Reshaping a nanobody against a bacterial isochorismatase-like protein

The target is a bacterial protein containing an isochorismatase-like domain. Its sequence is: MTTPPWIVDPATCALLVIDMQNDFVRAGFPMAVPMARERVSVMREVIDTCRGAGIPVIYTQHILYDTFDVSPLETAYIPRLRESGMRDGSHGAEIIDELAPEPGEMVIRKHRYDAFHNTPLHSVLNTIRGLRRVDTVIIIGTLTEACCESTARSAYMHDYRVAFIEDATGALSDSAQEATLRSIRGFFGRVLPASALTEELGG

The binder is a 116-residue nanobody, which starts as: QVQLVESGGGLVQPRGSLRLSCAASGFDSSGYWMSWYRQAPGKEREMVSTIGGWLDSTNYSDSVKGRFTISRDNAKNTVYLHMNSLKPEDTAVYYCNAETSSGDPWGQGTQVTVSS

Co-folded model of the target and the binder:
């Protein structure tokens, strides 16, 4: 048994809820991720635990436009996105009601997988606890192998500790989930179940 | 109207092979999650394999991994289940299912019987 190199400290962490939007979660939507839908209840438990511990909760939304192709490589690789998906102002782009942000919780709009890329996320993390430092990000949401992984890797590159929650992230396949978890565990942070996170937070 | 029609079932010997087809009509199935389920007599319906998302990601139950392959032909709006190394315990009615915006249709099923 090894002691982890650090534990999640509720005084210095923030929760990132990645792209839990109707287009990714609801059955029959074009970009649906069934694993993410199956894990909504665990994600809700993590959010509730973090709120109860005074931990800031930050959401992201992946946003595309009809009037301007803001992510042309993405639409080239996923041609269905030329027709629909994650459109600003649409029901599909909205964060699911089950995980709705509370008043005052930040929602960061992004146009790339990495939630740090060309967004205010780093500035938000530096200021969301006022003059106190955030040094740890907790990651839940979807997709494990794309937006969650990219964000985790970027957080590491900004010298954040990363707590990647294995049963509160959702991939397109079990093999994609496992591949990301292996990469994060080996190089970029800690991988833990929601139950272990709750225990570290004192709940 | 949205329909799924399974075909390709039949009687096969152990270690034999079959290919099941699920033809979709009334919607473009590409990108949507399509699944094969099976139900043996006296058992609950169980997931066998799924294909979906924009990458046609695939998943398999442990009981069929390495023996069954799900695939999709978008030009024919059809999903296939290639079943190899068949065993008597694979005997079941096989159902196709889709997650669509207008509902989750099921096919009528196709019987697969692996002789003992």
């Amino acid at each position: 048994m090894t002691t982890p190199p650090w534990i999640v400290d509720p005084a210095t962490c923030a929760l990132l809820v990645i792209d839990m939007q109707n287009d990714f979660v609801r059955a029959g939507f074009p970009m649906a991720v069934p694993m993410a839908r199956e894990r909504v209840s665990v994600m809700r438990e993590v959010i509730d635990t973090c709120r109860g511990a005074g931990i800031p909760v930050i959401y992201t939304q992946h946003i595309l436009y009809d009037t301007f192709d803001v992510s042309p490589l993405e639409t080239a690789y996923i041609p269905r996105l030329r027709e629909s998906g994650m459109r600003d102002g649409s029901h599909g782009a909205e964060i699911i009601d089950e995980l709705a942000p509370e008043p005052g919780e930040m929602v960061i709009r992004k146009h790339r997988y990495d939630a740090f890329h060309n967004t205010p996320l780093h500035s938000v993390l530096n200021t969301i606890r006022g003059l106190r430092r955030v040094d740890t990000v907790i990651i839940i949401g979807t997709l494990t192998e794309a937006c969650c992984e990219s964000t985790a890797r970027s957080a590491y590159m900004h010298d954040y500790r990363v707590a990647f929650i294995e049963d509160a992230t959702g991939a397109l396949s079990d093999s994609a989930q496992e591949a990301t978890l292996r990469s994060i565990r080996g190089f970029f942070g800690r991988v833990l179940p929601a139950s272990a996170l709750t225990e570290e937070l004192g709940g | 109207q949205v329909q799924l029609v399974e075909s390709g079932g039949g009687l096969v010997q152990p270690r034999g092979s079959l290919r099941l087809s699920c033809a979709a009509s009334g919607f473009d199935s590409s990108g949507y999650w399509m699944s094969w389920y099976r139900q043996a007599p006296g058992k609950e319906r169980e997931m066998v394999s799924t294909i979906g998302g924009w990458l046609d990601s695939t998943n398999y139950s442990d009981s069929v991994k390495g023996r069954f392959t799900i695939s999709r032909d978008n030009a024919k709006n059809t999903v296939y289940l290639h079943m190899n190394s068949l065993k008597p315990e694979d005997t079941a009615v096989y159902y196709c299912n889709a997650e669509t915006s207008s509902g989750d249709p099921w096919g009528q099923g196709t019987q697969v019987t692996v002789s003992s």

The site comprises the target's helix residues P34, R37, R80, E83 and D174 and loop residues A27, G28, P30, M31, A32, I78, L143, L172 and S173. Numbering is sequential along each chain, not by an antibody scheme. All structures and outcomes here are computed, not measured, and real binding may differ. Each round mutates the nanobody's working design, the best so far, and is judged against it.

Round 1. In CDR1, Y32 rests against the target's G28. Does Y32H gain or lose affinity?

Prediction: It loses a great deal. No reliable bound arrangement emerges. Histidine may be a poor substitute for tyrosine against this loop, though the contacts do not reveal why.

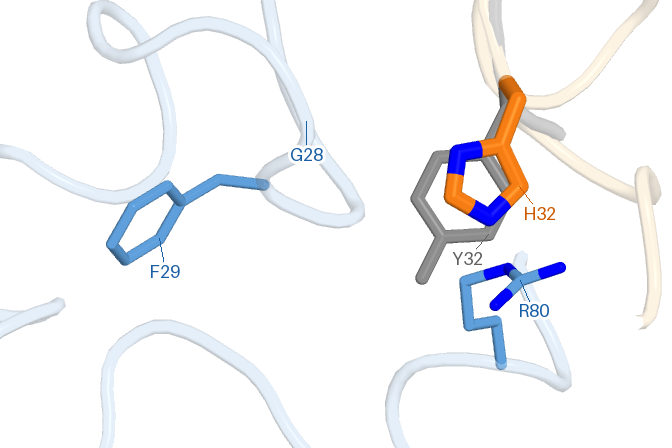
Y32H laid onto the earlier pose near target G28, F29 and R80, with the old side chain gray, the new one orange and target residues blue. In every panel, a dashed line is a polar contact in that particular model; some don't hold up in repeat predictions, and the text doesn't count them.

Round 2. CDR1's W33 hydrogen-bonds to the backbone of target A32 and lies against A32, P34 and L172. What does W33I do to binding?

Prediction: Decline, and a steep one. The binder cannot be placed with confidence. Isoleucine is hydrophobic but lacks both the broad ring and its NH donor, which probably matter here.

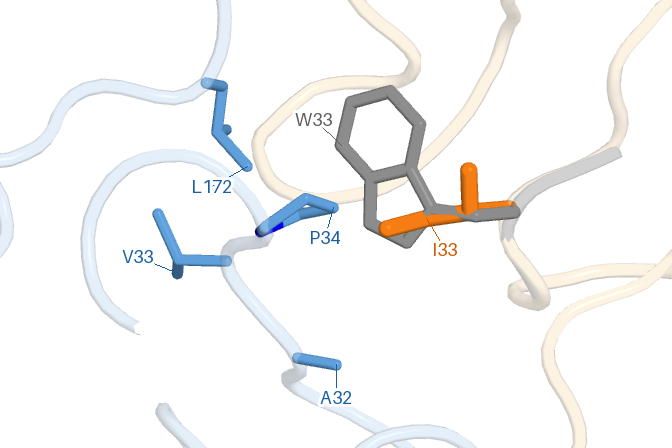
W33I laid onto the earlier pose beside target A32, P34 and L172.

Round 3. S30 in CDR1 has no lasting contact, Y32 meets target G28, and L55 in CDR2 grazes target L172. CDR3's E99 touches target A27 and forms a salt bridge with R37. Does S30D+Y32W+L55F+E99H improve or worsen binding?

Prediction: It worsens it greatly, leaving no dependable pose. Losing the charge opposite R37 is a plausible cause, but the four mutations cannot be separated.

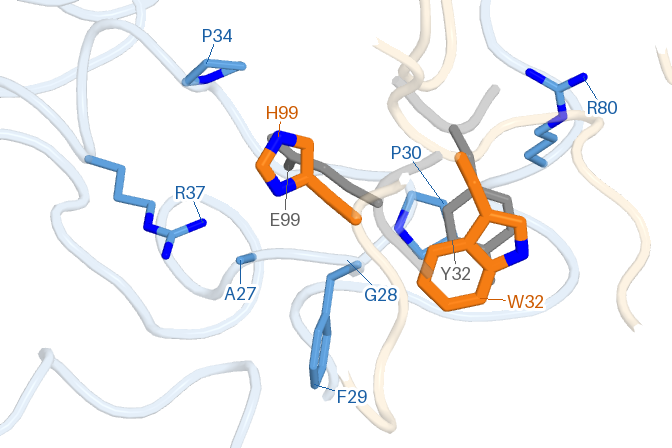
Y32W and E99H with target residues including A27, G28 and R37.

Round 4. Does W33M, replacing the ring that spans target A32, P34 and L172, compromise binding?

Prediction: Yes, severely. The complex is again uncertain. Flexible methionine presumably cannot reproduce a flat surface that also donates a hydrogen bond.

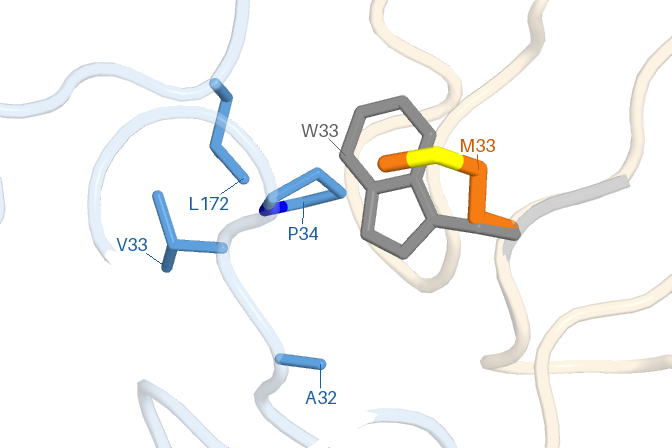
W33M laid onto the earlier pose beside target A32, P34 and L172.

Round 5. E99 pairs with target R37 and touches A27. Should we worry about E99S?

Prediction: Yes, binding should be much worse, and no convincing pose is found. Serine is short and neutral, so the loss of the salt bridge is the likely explanation.

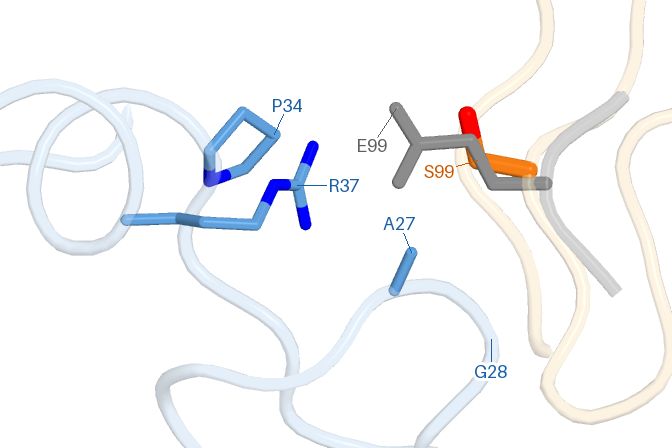
E99S laid onto the earlier pose near target A27 and R37.

Round 6. Is Y32N, which removes the ring lying on target G28, harmful or helpful?

Prediction: Helpful, apparently. N32 makes no persistent target contact, so new interactions do not explain the gain. A small polar residue may sit more comfortably here than a ring, though size alone cannot explain why histidine fares worse than tyrosine. Y32N joins the working design.

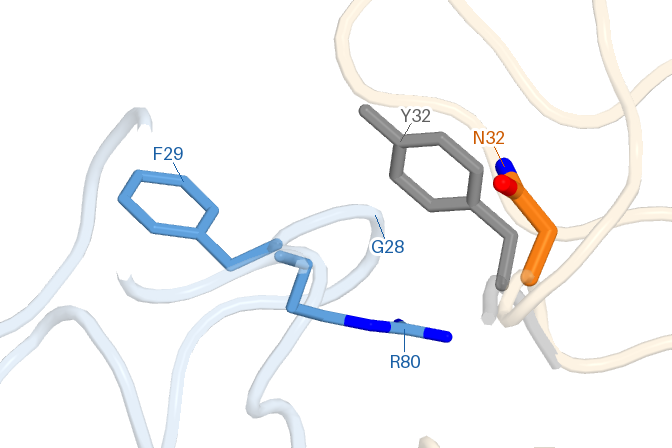
Y32N near target G28, F29 and R80.

Round 7. CDR1's G31 brushes target R80, and CDR2's S57 sits against target L172. Does G31P+S57A gain or lose affinity?

Prediction: Neither; it is about unchanged. P31 leans on R80, and A57 keeps the L172 contact, which apparently needs no hydroxyl. The pair is not kept.

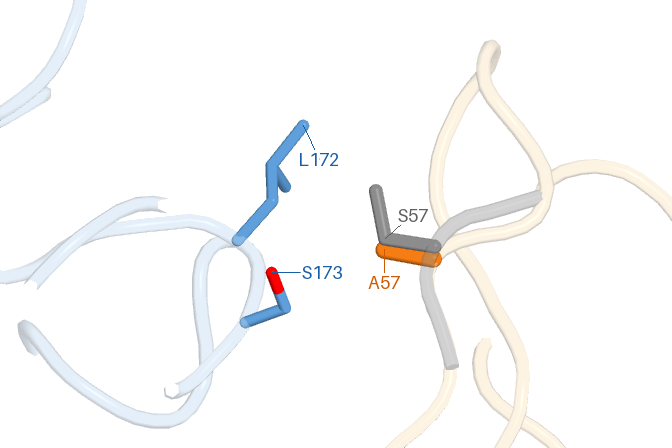
S57A beside target L172 and S173.

Round 8. W33 still covers target A32, P34 and L172 and bonds to the A32 backbone. What follows from W33Y?

Prediction: Decline, a large one, with no trustworthy pose. Even another aromatic donor falls short, suggesting that the site needs tryptophan's particular shape and donor position.

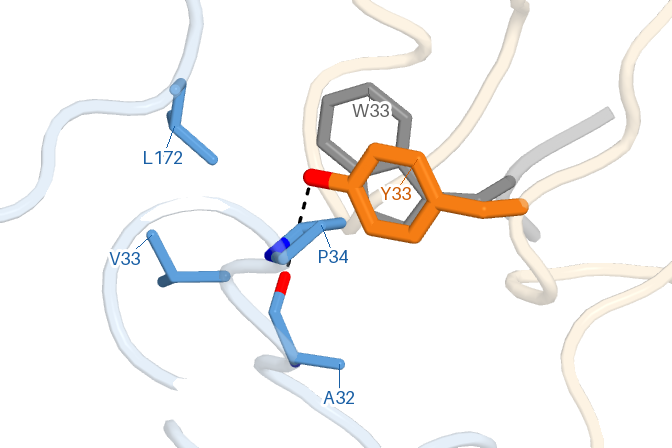
W33Y laid onto the earlier pose beside target A32, P34 and L172.

Round 9. G53 in CDR2 only skims target R80. Does G53K improve or worsen binding?

Prediction: It worsens it sharply. The binder finds no settled placement. A long, positive side chain may crowd the interface or be repelled by R80.

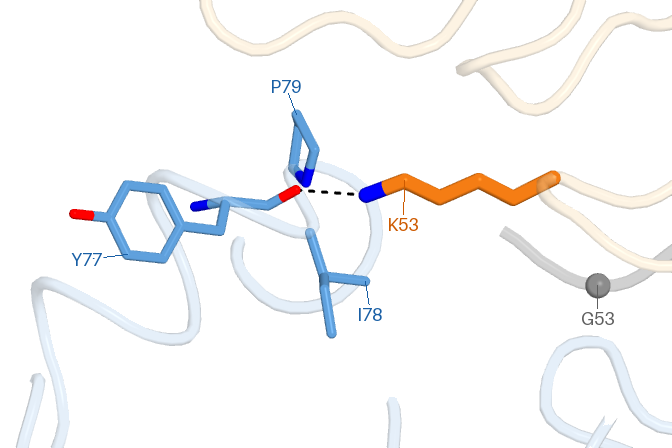
G53K near target Y77, I78 and P79.

Round 10. S30 and G31 now both lightly touch target R80. Does S30N+G31H compromise binding?

Prediction: No, it roughly matches the working design. H31 rests on R80 while N30 has no regular contact, an exchange with no evident benefit. Neither mutation is retained.

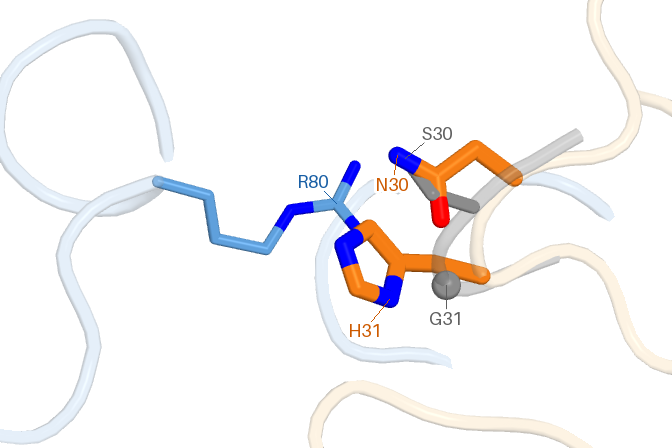
S30N and G31H beside target R80.

Round 11. CDR3's S101 grazes target A27 and G28. Is S101Y cause for concern?

Prediction: Yes, binding is expected to suffer badly. No credible complex results, perhaps because a bulky ring has no room so close to the target's loop.

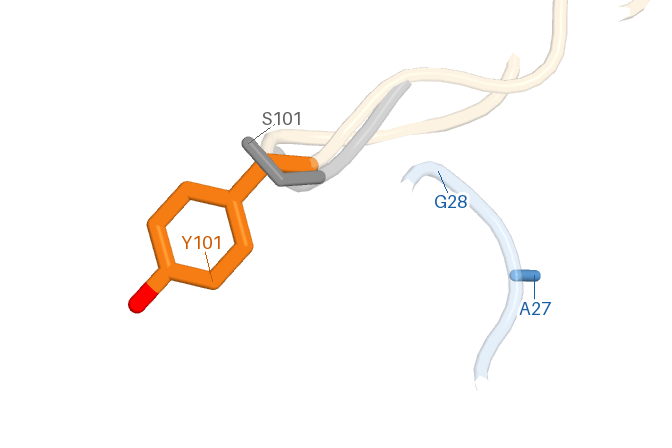
S101Y laid onto the earlier pose beside target A27 and G28.

Round 12. S30 makes only slight contact with target R80. Is S30D alone harmful or helpful?

Prediction: Very harmful, apparently. D30 does form a salt bridge with R80, so the contacts leave the loss unexplained. An attractive charge pair does not guarantee a better design.

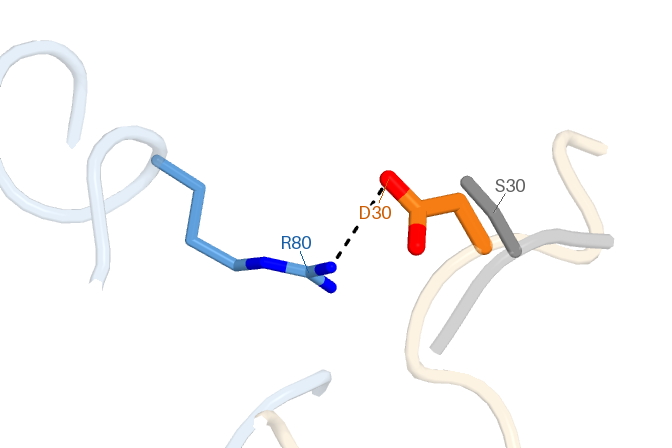
S30D beside target R80.

Round 13. G31 and G53 each brush target R80. Does G31K+G53S gain or lose affinity?

Prediction: Neither, to any clear degree. K31 lies along R80, S53 skims target P30, A32 and R80, and the binder's W54 gains hydrogen bonds to the backbone of target M31 and A32. Position 53 seems to accept a small side chain, but the pair is set aside.

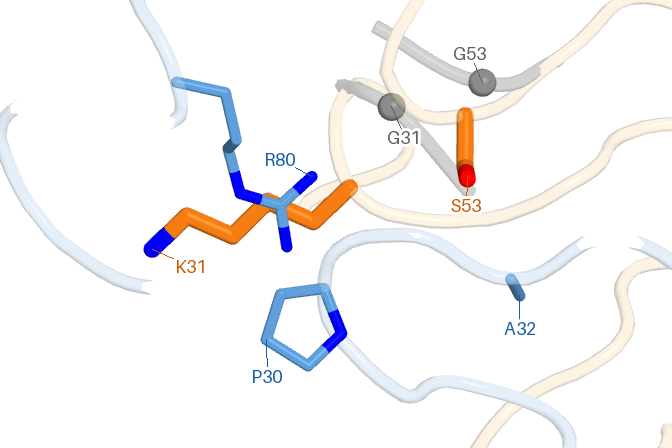
G31K and G53S near target P30, A32 and R80, with the old binder laid onto the new pose.

Round 14. G31 grazes target R80, L55 grazes L172, S57 rests on L172, and S101 brushes A27 and G28. What does G31L+L55I+S57A+S101P do to binding?

Prediction: Improvement. I55 now joins A57 against target L172, P101 settles on G28, and L31 lightly touches P30 and R80. A closer nonpolar fit may be responsible, though no single mutation can take the credit. All four enter the working design.

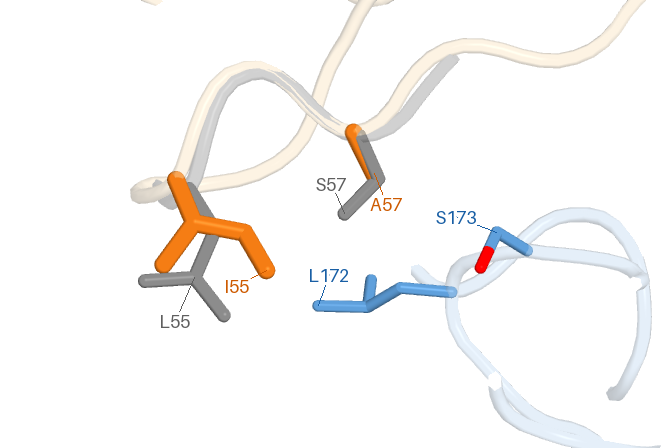
L55I and S57A beside target L172 and S173.

Round 15. I55 lies on target L172, and E99 touches A27 and pairs with R37. Also in CDR3, T100 skims target A27 and G28, while D104 has no stable contact. Does I55W+E99Q+T100I+D104E improve or worsen binding?

Prediction: It worsens it considerably. W55 reaches target F24, M31, L143 and L172 and hydrogen-bonds to the M31 and A32 backbone, but the binder's W54 leaves L143 and L172, picking up P30 and L81. Q99 holds R37 by a hydrogen bond only, I100 still skims A27 and G28, and E104 grazes R37. The displaced W54 and the lost salt bridge are both suspects, and none of the mutations is kept.

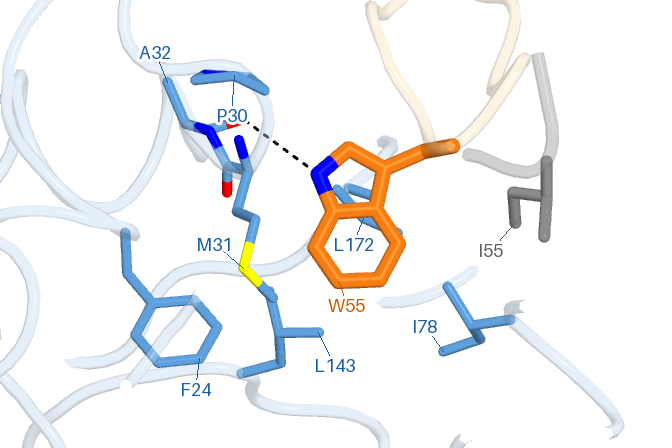
I55W among target residues including F24, M31, A32, L143 and L172.

Round 16. L31 lightly touches target P30 and R80, and N32 now just brushes G28. Does L31K+N32S compromise binding?

Prediction: No, it is an improvement. K31 forms a salt bridge with target E83, while S32 has no lasting contact. The charge pair may help, but it arrives together with the serine, and lysine here brought no gain in round 13, where it lay on R80. Both mutations are kept.

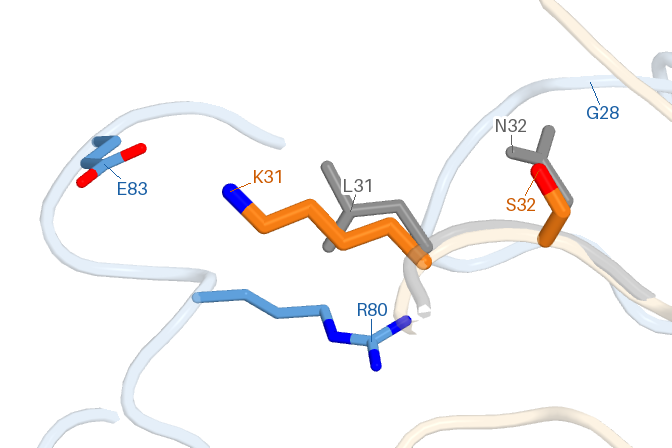
L31K and N32S near target G28, R80 and E83.

This is the best design overall, carrying G31K+Y32S+L55I+S57A+S101P. It is predicted to bind far better than the start, with a confidently modelled interface. Its sequence is: QVQLVESGGGLVQPRGSLRLSCAASGFDSSKSWMSWYRQAPGKEREMVSTIGGWIDATNYSDSVKGRFTISRDNAKNTVYLHMNSLKPEDTAVYYCNAETPSGDPWGQGTQVTVSS

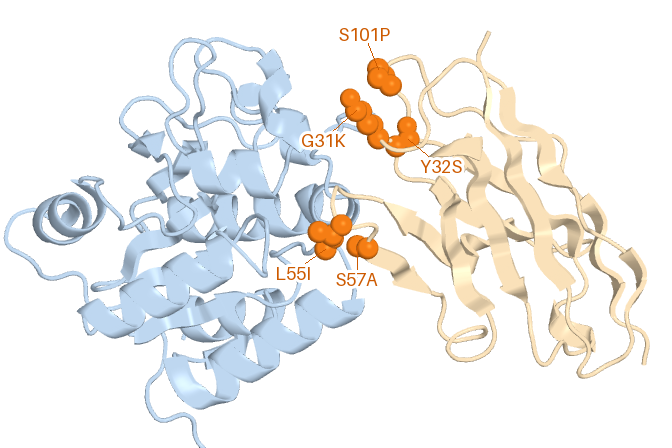
The whole final complex, with the target pale blue, the binder pale orange and side chains that differ from the start as orange spheres.

The predictions favor keeping the binder's W33, bonded to the backbone of target A32 and lying on P34 and L172, and an acidic E99 opposite target R37. Two positions never mutated also carry the modelled interface: W54 lies against target M31, I78, R80, L143 and L172, and N59 hydrogen-bonds to the backbone of target L172 and D174.

Around these, the predictions favor a small polar residue at binder position 32 and, as parts of combinations, nonpolar I55 and A57 against target L172, compact P101, and K31 reaching target E83. S30, whose backbone bonds to target R80, is best left alone. They disfavor replacing W33, removing the charge at 99, histidine at 32, aspartate at 30, lysine at 53, tyrosine at 101 and, less certainly, tryptophan at 55.